# Designing a minibinder for iron deficiency-induced protein A

The target is bacterial iron deficiency-induced protein A. Its site combines helices and loops bearing aromatic, charged and small polar side chains.

Target sequence: MSESMFSRRDFLLGGTALAGTLLLDSFGDWRRRAEAAEGEVNLYSGRHYNTDNQIYREFTQKTGIKVNLIEGEADALLARLKSEGSRSPADVFITVDAGRLWQATQANLLRPLTQAQAPKLYQAVPANLRDPQGRWFALSKRARVIMYNRDRVNASQLSTYEDLANPKWRNQILVRSSSNVYNLSLTGEMIAADGAAKTEAWARGLVQNFARQPQGGDTPQILACAAGVGSLAIANTYYLVRLFKSKKAEEREAARKIKVFFPNQKGRGTHVNISGAGIVRTAPNPRAAQLLLEYLLSSQAQAVFARGNGEYPVLRGVSLDPILAGFGQFKESKISASVFGANNAQALQLMDRAGWK

Starting 85-residue binder: FTEFDILVSQLVHYDNLPFEDYKDIEEELPKLFKEEYPEVDFNKEFLETKEFVKMSREYYEKMPEGEELTPEDVLEVYEEFKKRR

A model of the two together, with the target as the first chain:
Amino acid sequence: MSESMFSRRDFLLGGTALAGTLLLDSFGDWRRRAEAAEGEVNLYSGRHYNTDNQIYREFTQKTGIKVNLIEGEADALLARLKSEGSRSPADVFITVDAGRLWQATQANLLRPLTQAQAPKLYQAVPANLRDPQGRWFALSKRARVIMYNRDRVNASQLSTYEDLANPKWRNQILVRSSSNVYNLSLTGEMIAADGAAKTEAWARGLVQNFARQPQGGDTPQILACAAGVGSLAIANTYYLVRLFKSKKAEEREAARKIKVFFPNQKGRGTHVNISGAGIVRTAPNPRAAQLLLEYLLSSQAQAVFARGNGEYPVLRGVSLDPILAGFGQFKESKISASVFGANNAQALQLMDRAGWK
Amino acid sequence: FTEFDILVSQLVHYDNLPFEDYKDIEEELPKLFKEEYPEVDFNKEFLETKEFVKMSREYYEKMPEGEELTPEDVLEVYEEFKKRR
């Protein structure tokens, strides 16, 4: 009688304790970490997705910390931070593209965090996707890839970004304006990898290979590629994900004609750019700010980023959007985002001299 | 696909537009109307573009099935958007 009773009680207590421990640790860990934090956090975000609001609500539910969100165009938010100065109410700045993170760093707007001060952030984000002084950290990634018309191009004809300057591609390449920050960052990485002179020669060769003068965003380039206006488009991965999800059947049909090629796989890897965030140097709520960044780099928040915009998560092991996963695995370039972000101004001048409009 | 057709798709056929799509609308729509409607001054604020997209969808939902927004429809939405500000 006694031994079977103890065995059943031990089984029930073990199962209940395990389940209760996992549940309490999930919510209790965030709530406990919030006990020393301020009751609110002021977030300036250049990210503008409905799914981001869900992440902020979940953060509040788990921590009790109110998120006061101001969304806006990234350059306008940067100008606002500069204008507000040391009295700014802002705690966290989120923006898109490494060049804008570099501008915020050069303006001394972001707080440096050491590894000892922010071990979870340094653990979550690879060294090439964070500022060397911890002033900003990537929250999401995207690749700027070669998209090709599967009926006109075989993948064996493709290799590197550099090879796109080869005259074999004459009148075949579709790409948006040189003034776009995605092209500035890609070219900024080319400068870091190949030097300014080789990159300028590459840009001149690329211009000779344009199917048409650059016009519109990445979406028009992909659709023109599917229609055979050119055979290759240089575009960010999430634009093709969006076309596969379009409510317009013709756009979905166009997307099915396009394949993704990840350049430079036998060398440095494919260029990866980011959305990133930092704590404002004068943040009035710095503990809440750091907790928000740690939450945004949690597995749960990262999963929403991957599904919400068709971007890659920064954390390993987080599930991708199935369409994005279908593009395949690839080797990422390790050239630092702080370096190619810093090169944006030089890239612009170089591309202008090359005739890339 | 024309550039206007692509912008109409962004305005009315896509759910949950990413930041870059709002920016594409903000950058390209003024260019498309510059020759025909030079007095139109599109605001570049992302939040305001998001509301413009919402209003464009509401306008589209009232249209007969199978029709698409015309340039004149988009301008009508934009003028109403300006009045609500």
């Amino acid at each position: 009688m006694s031994e079977s009773m103890f065995s059943r009680r031990d089984f029930l207590l073990g199962g209940t304790a395990l389940a209760g421990t996992l549940l309490l640790d999930s919510f209790g860990d965030w709530r406990r970490r919030a006990e020393a934090a301020e009751g609110e956090v002021n977030l300036y975000s250049g990210r503008h997705y409905n799914t981001d609001n869900q992440i902020y609500r979940e953060f509040t539910q788990k921590t009790g910390i109110k998120v006061n969100l101001i969304e806006g165009e990234a350059d306008a938010l940067l100008a606002r931070l500069k204008s507000e100065g040391s009295r700014s109410p802002a705690d966290v700045f989120i923006t898109v593209d490494a060049g804008r993170l570099w501008q915020a760093t050069q303006a001394n707007l972001l707080r440096p965090l050491t590894q000892a001060q922010a071990p979870k952030l340094y653990q979550a984000v690879p060294a090439n996707l964070r500022d060397p002084q911890g002033r900003w950290f990537a929250l999401s990634k995207r690749a700027r890839v070669i998209m090709y018309n599967r009926d006109r191009v075989n993948a064996s004809q493709l290799s590197t970004y550099e090879d796109l300057a080869n005259p074999k591609w004459r009148n075949q390449i579709l790409v948006r304006s040189s003034s776009n920050v995605y092209n500035l960052s890609l070219t900024g990485e080319m400068i870091a990898a190949d030097g300014a002179a080789k990159t300028e020669a590459w840009a001149r060769g690329l211009v000779q290979n344009f199917a048409r003068q650059p016009q519109g965003g990445d979406t028009p380039q992909i659709l023109a590629c599917a229609a055979g206006v050119g055979s290759l488009a240089i575009a960010n991965t999430y634009y093709l994900v969006r076309l596969f999800k379009s409510k317009k059947a013709e756009e979905r049909e166009a997307a099915r004609k396009i394949k993704v090629f990840f350049p430079n796989q036998k060398g440095r890897g494919t260029h990866v750019n980011i959305s990133g965030a930092g704590i404002v140097r004068t943040a009035p709520n710095p503990r809440a700010a750091q907790l928000l960044l740690e939450y945004l780099l949690s597995s749960q928040a990262q999963a929403v980023f991957a599904r919400g915009n068709g971007e890659y998560p920064v954390l390993r092991g987080v599930s991708l959007d199935p369409i994005l996963a279908g593009f395949g695995q690839f080797k990422e370039s390790k050239i630092s985002a702080s370096v190619f972000g810093a090169n944006n101004a030089q890239a612009l001048q170089l591309m202008d001299r090359a005739g890339w409009k | 696909f024309t550039e206007f057709d692509i912008l109409v798709s962004q305005l009315v056929h896509y759910d949950n537009l990413p930041f870059e799509d709002y920016k594409d609308i903000e950058e390209e729509l003024p260019k498309l109307f510059k020759e025909e409607y030079p007095e139109v001054d599109f605001n570049k604020e992302f939040l305001e573009t998001k509301e413009f997209v919402k209003m464009s969808r509401e306008y589209y939902e009232k249209m007969p099935e199978g029709e698409e927004l015309t340039p004149e429809d988009v301008l009508e939405v934009y003028e109403e958007f300006k009045k609500r500000r």

Every structure and outcome here is computed, not measured. Each variant mutates the template, the best binder so far. Residues belong to the binder unless identified as the target's.

## 1. I6V + H13E + D21S

I6 rests on target P220 and L223, H13 meets target K248, and D21 grazes target Y239 and R242. Does I6V + H13E + D21S make a weaker binder?

Yes, it is predicted to be far weaker. No reliable binding arrangement emerges, so the cause is unclear.

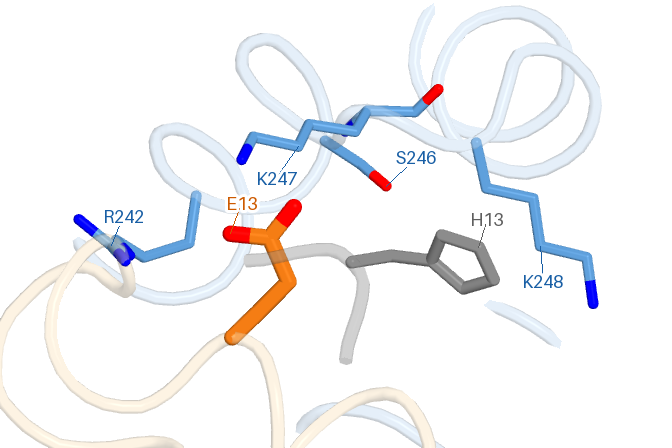
H13E overlaid on the template's pose near target R242, S246, K247 and K248, with the old side chain gray, the new orange and target residues blue. The close-ups each come from a single predicted structure, whose polar contacts are dashed; a bond that most other predictions lack is treated as absent in the text.

## 2. E3Y + E28L

E3 has no lasting contact, while E28 lies against target G216. Does E3Y + E28L cost any binding?

Yes, predicted binding drops sharply, and the binder cannot be placed reliably. Either nonpolar-leaning replacement for glutamate could be responsible.

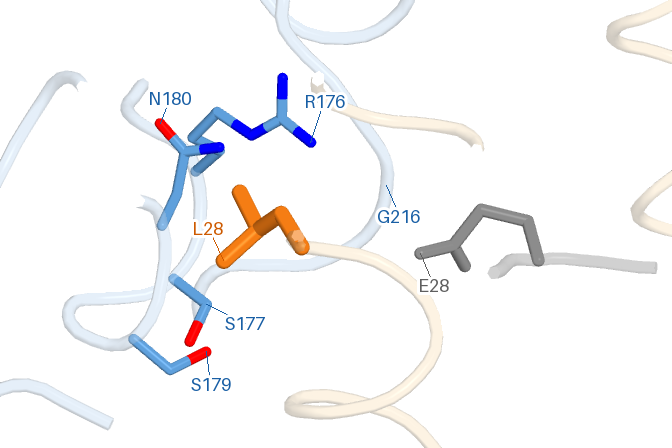
E28L overlaid on the template's pose near target R176, N180 and G216.

## 3. E3Q + P18D

E3 lacks a steady partner, and P18 leans on target R242. Could E3Q + P18D weaken the interaction?

Unlikely; it is predicted to strengthen it, and this becomes the template. Q3 only brushes target Q215, but D18 sits against target Y49 and hydrogen-bonds to target Y182, Y238 and Y239. A carboxylate plausibly suits these tyrosine hydroxyls, though neither mutation is tested alone.

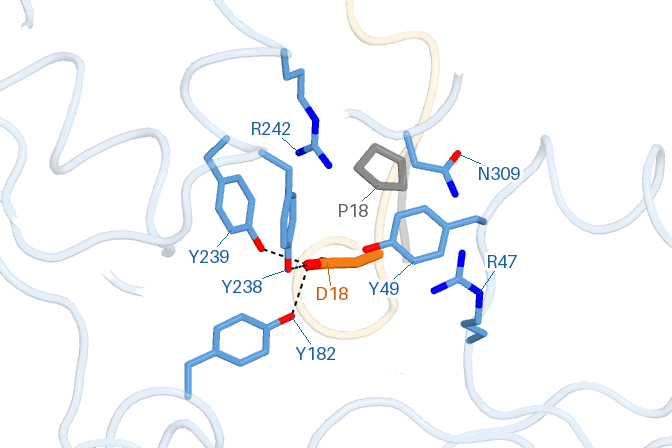
P18D among target Y49, Y182, Y238, Y239 and R242.

## 4. H13D + E65K

H13 touches target K248, while loop residue E65 has no regular contact. How does H13D + E65K alter recognition of the target?

Predicted recognition worsens greatly. Neither new residue holds a contact, and Y14 leaves target R242 and L243, although S9, D18 and F19 gain interactions. The interface may have shifted unfavorably through either mutation.

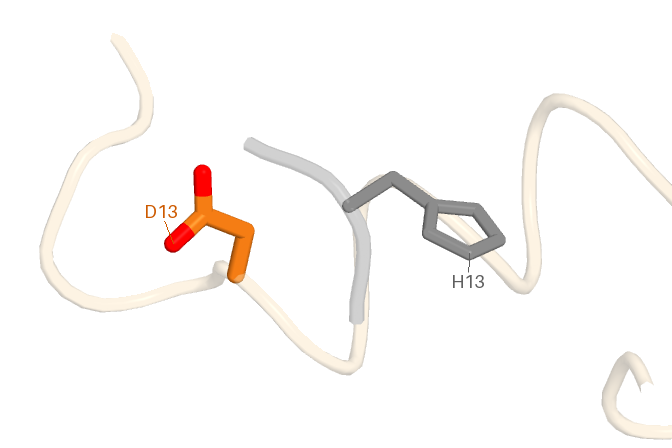
H13D with the template overlaid on the new pose and no target residue close enough to draw.

## 5. L17W + D18M

Loop residue L17 skims target H48, Y49 and R242, while D18 bonds to the target's tyrosines. Does L17W + D18M make a weaker binder?

Yes, a much weaker one in the prediction, with no dependable pose. Methionine cannot reproduce aspartate's hydrogen bonds, and tryptophan may crowd the loop.

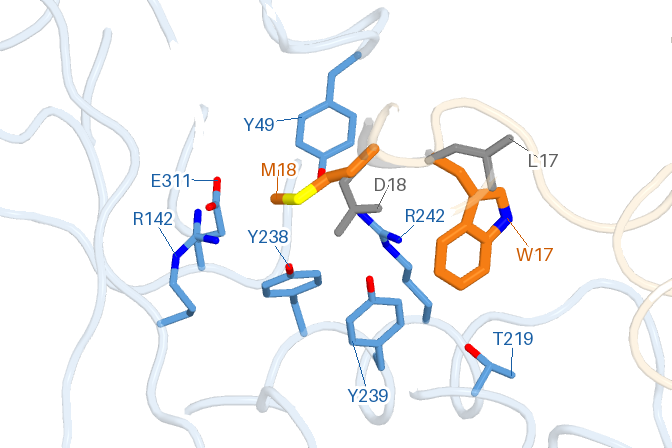
L17W + D18M near target Y49, Y238, Y239 and R242.

## 6. D5E + H13D + F19G

D5 grazes target K248, H13 rests on it, and F19 contacts target H48 and V96. Does D5E + H13D + F19G cost any binding?

No, predicted binding improves, and all three are carried forward. D13 hydrogen-bonds to target S246 and the target K247 backbone, despite the like charge of target E251 nearby. S9 gains a bond to target K248, while E5 and G19 make only glancing contact. Since H13D also appears in variant 4, its value may depend on the accompanying mutations.

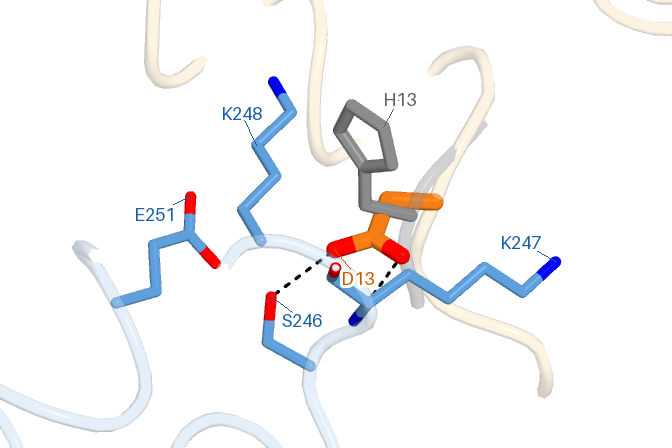
H13D beside target S246, K247, K248 and E251.

## 7. D18N + K44L

D18 now hydrogen-bonds to target Y49, Y182 and Y238; loop residue K44 has no stable partner. Could D18N + K44L weaken the interaction?

Unlikely; the modelled interaction is stronger, making this the template. N18 keeps the bonds to target Y49 and Y238, E20 and D21 settle against target V181 and Y239 respectively, and L44 remains unengaged. A neutral amide may fit more comfortably near those binder acids, though K44L could also contribute.

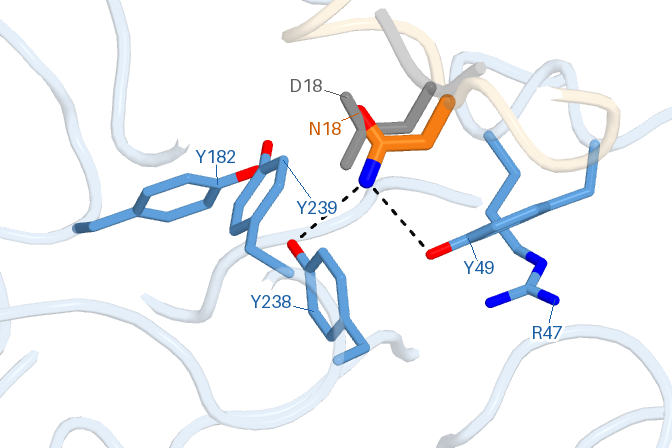
D18N among target Y49, Y182, Y238 and Y239.

## 8. Q3S + N18Y

Q3 brushes target Q215, and N18 bonds to target Y49 and Y238. How does Q3S + N18Y alter recognition?

Computed recognition becomes far worse, with no convincing pose. A ring at position 18 may be too large among the target's tyrosines, but Q3S cannot be excluded.

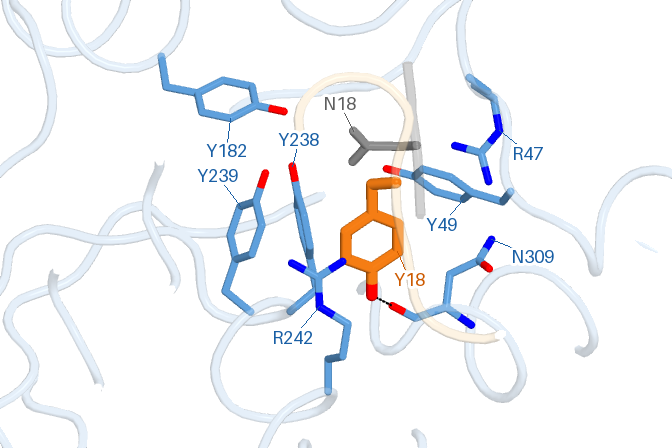
N18Y near target Y49, Y182, Y238 and Y239.

## 9. Y14N + K50G

Y14 lies on target R242 and hydrogen-bonds to target E251. K50 hydrogen-bonds to target H48 and forms a salt bridge with target E71. Does Y14N + K50G make a weaker binder?

Yes, it is expected to be far weaker. N14 still touches target R242 but loses the hydrogen bond, G50 holds no contact, and K23 loses its salt bridge to target E73. These losses probably outweigh new contacts at D15 and N18.

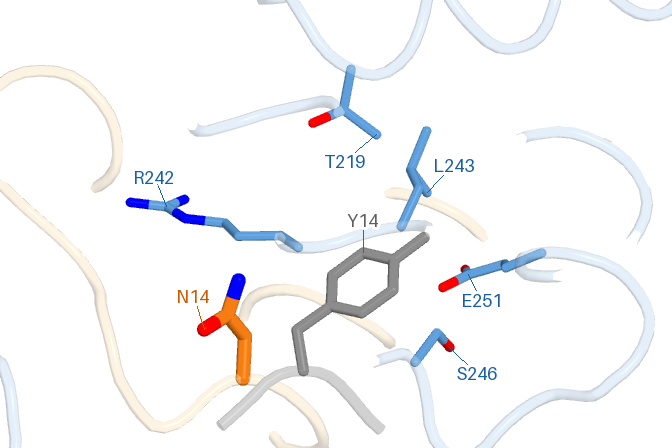
Y14N near target R242, L243 and E251.

## 10. L17F + F46H

L17 skims target H48, Y49 and R242, while F46 in the third helix covers target H48, G72 and E73. Does L17F + F46H cost any binding?

Yes, predicted binding falls. F17 gains a backbone hydrogen bond with target Y49. H46 keeps the packing and bonds to target H48, but K50 loses its hold on that histidine, perhaps an unfavorable exchange.

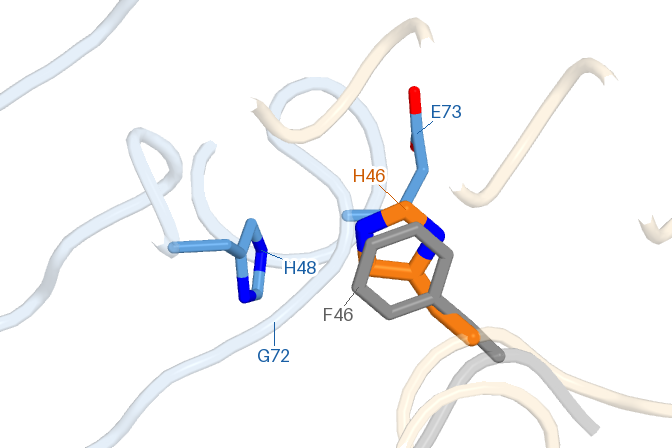
F46H against target H48, G72 and E73.

## 11. G19L

G19, starting the second helix, shares a backbone hydrogen bond with target R47. Could G19L weaken the interaction?

Yes, it is predicted to weaken it severely, leaving no trustworthy pose. This template may need glycine's close approach or flexibility. Size alone is an incomplete explanation, since earlier templates accommodate phenylalanine.

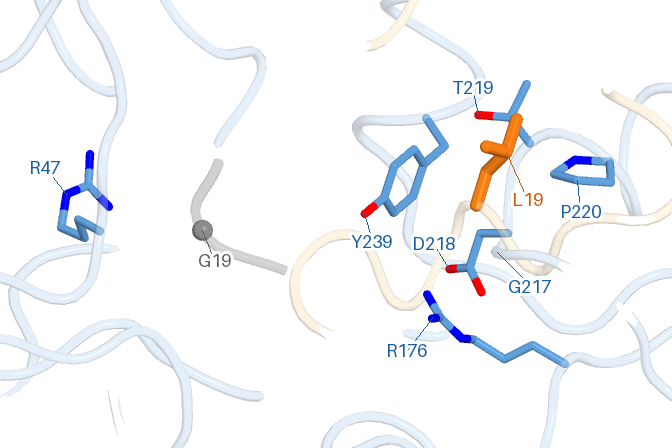
G19L overlaid on the template's pose near target R47, R176, G217 and Y239.

## 12. L17F + N18D + E20L

L17 makes light contact, and N18 bonds to target Y49 and Y238. E20 pairs with target R100, hydrogen-bonds to target N180 and touches target V181 and Y182. How does L17F + N18D + E20L alter recognition?

Modelled recognition deteriorates sharply, and the binder's placement is uncertain. Earlier templates tolerate D18, and variant 10 retains a pose with F17, so losing E20's polar contacts is the leading suspect.

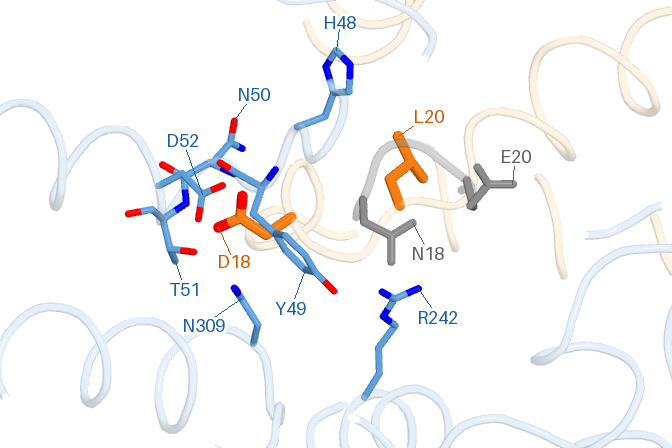
N18D + E20L overlaid on the template's pose near target H48, Y49, N50 and R242.

## 13. F1Y + K50Y

F1 nestles against target L223, E250 and E251, while K50 holds target H48 and E71. Does F1Y + K50Y make a weaker binder?

Yes, far weaker by prediction. Y1 keeps the packing and adds hydrogen bonds to the target backbone, but Y50 scarcely reaches lysine's partners. Losing that salt bridge and hydrogen bond is the likelier cause.

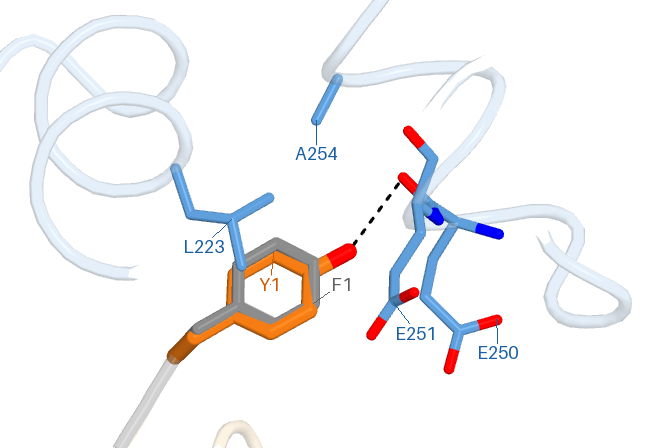
F1Y beside target L223, E250, E251 and A254.

## 14. P30G

P30, in the second helix, has no persistent target contact. Does P30G cost any binding?

No, it gains predicted binding and joins the template. G30 is equally unengaged, and G19 loses its backbone bond to target R47, so contacts do not explain the gain. Removing proline may relieve helical strain.

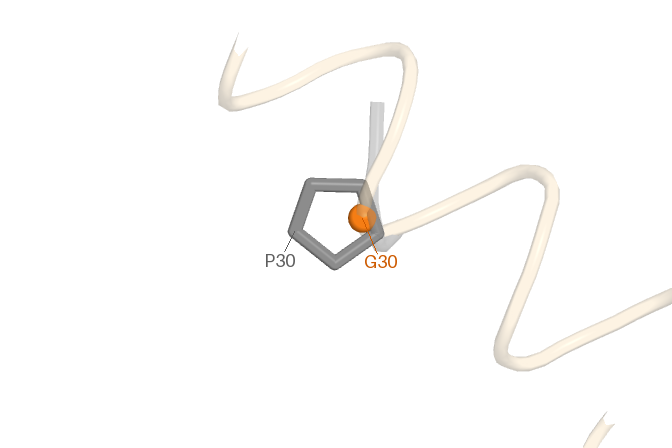
P30G, with no target residue close enough to draw.

## 15. N18W + K50T

N18 touches target Y49 and bonds to target Y238; K50 engages target H48 and E71. Could N18W + K50T weaken the interaction?

Yes, a large loss is predicted, without a credible pose. Tryptophan may crowd the target's tyrosines, while threonine lacks lysine's reach and charge.

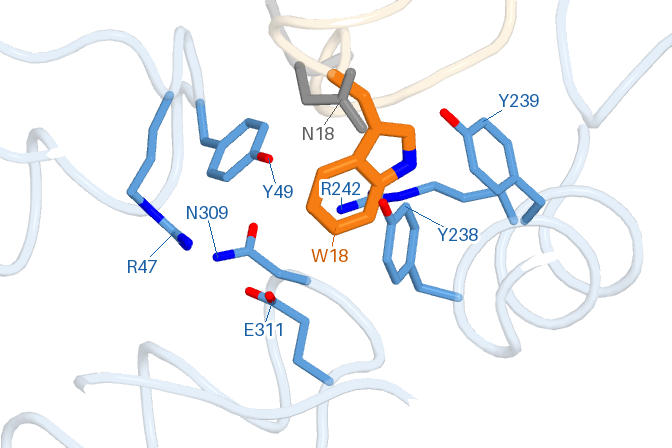
N18W near target Y49, Y238, Y239 and R242.

## 16. F1M

F1 rests on target L223, E250 and E251. How does F1M alter recognition?

Predicted recognition is about the same, and the template keeps F1. M1 covers the same residues, suggesting that hydrophobic packing here needs no aromatic ring.

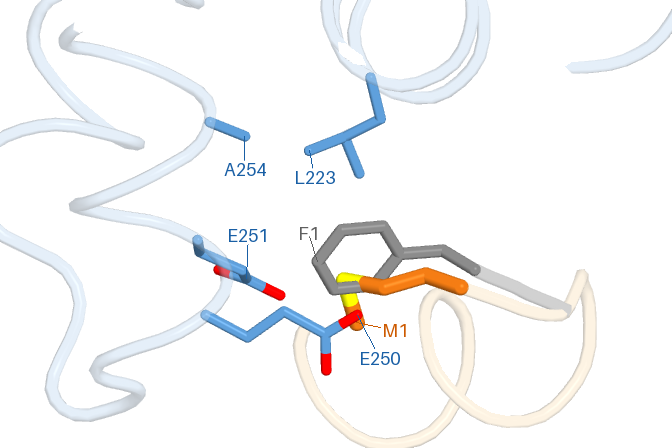
F1M beside target L223, E250, E251 and A254.

## What the target wants

The best design is variant 14, carrying E3Q + D5E + H13D + P18N + F19G + P30G + K44L. It is predicted to bind far better than the start, with a confidently modelled interface.

Final sequence: FTQFEILVSQLVDYDNLNGEDYKDIEEELGKLFKEEYPEVDFNLEFLETKEFVKMSREYYEKMPEGEELTPEDVLEVYEEFKKRR

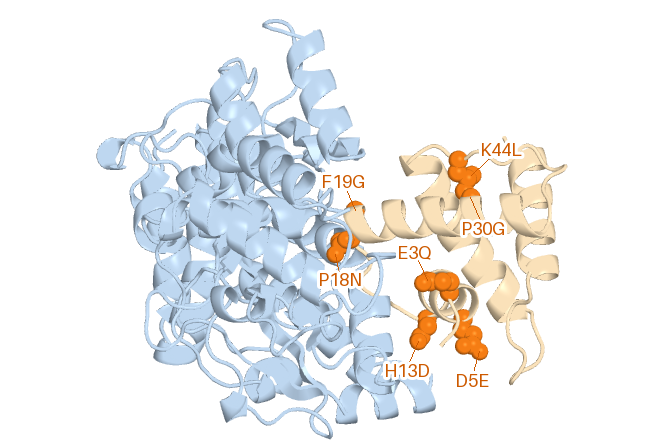
The final complex, with the target pale blue, the binder pale orange and side chains that differ from the start as orange spheres.

The predictions favor a compact polar residue at position 18, asparagine or aspartate, facing the target's tyrosines, followed by glycine at 19. Complementary charges surround them: E20, D21, K23, D24 and K50 pair with target R100, R242, E73, R176 and E71 respectively.

Hydrophobic F1 and I6 cover target L223, with methionine an acceptable substitute at 1, while aromatic Y22 and F46 meet target H48. S9, D13, Y14 and N16 supply hydrogen bonds along the target's R242 to E251 stretch. Away from the interface, glycine is preferred to proline at 30.

The predictions disfavor leucine at 19. They also argue against bulky residues at 18, replacing K50 and making position 20 hydrophobic, although these warnings rest on combined mutations.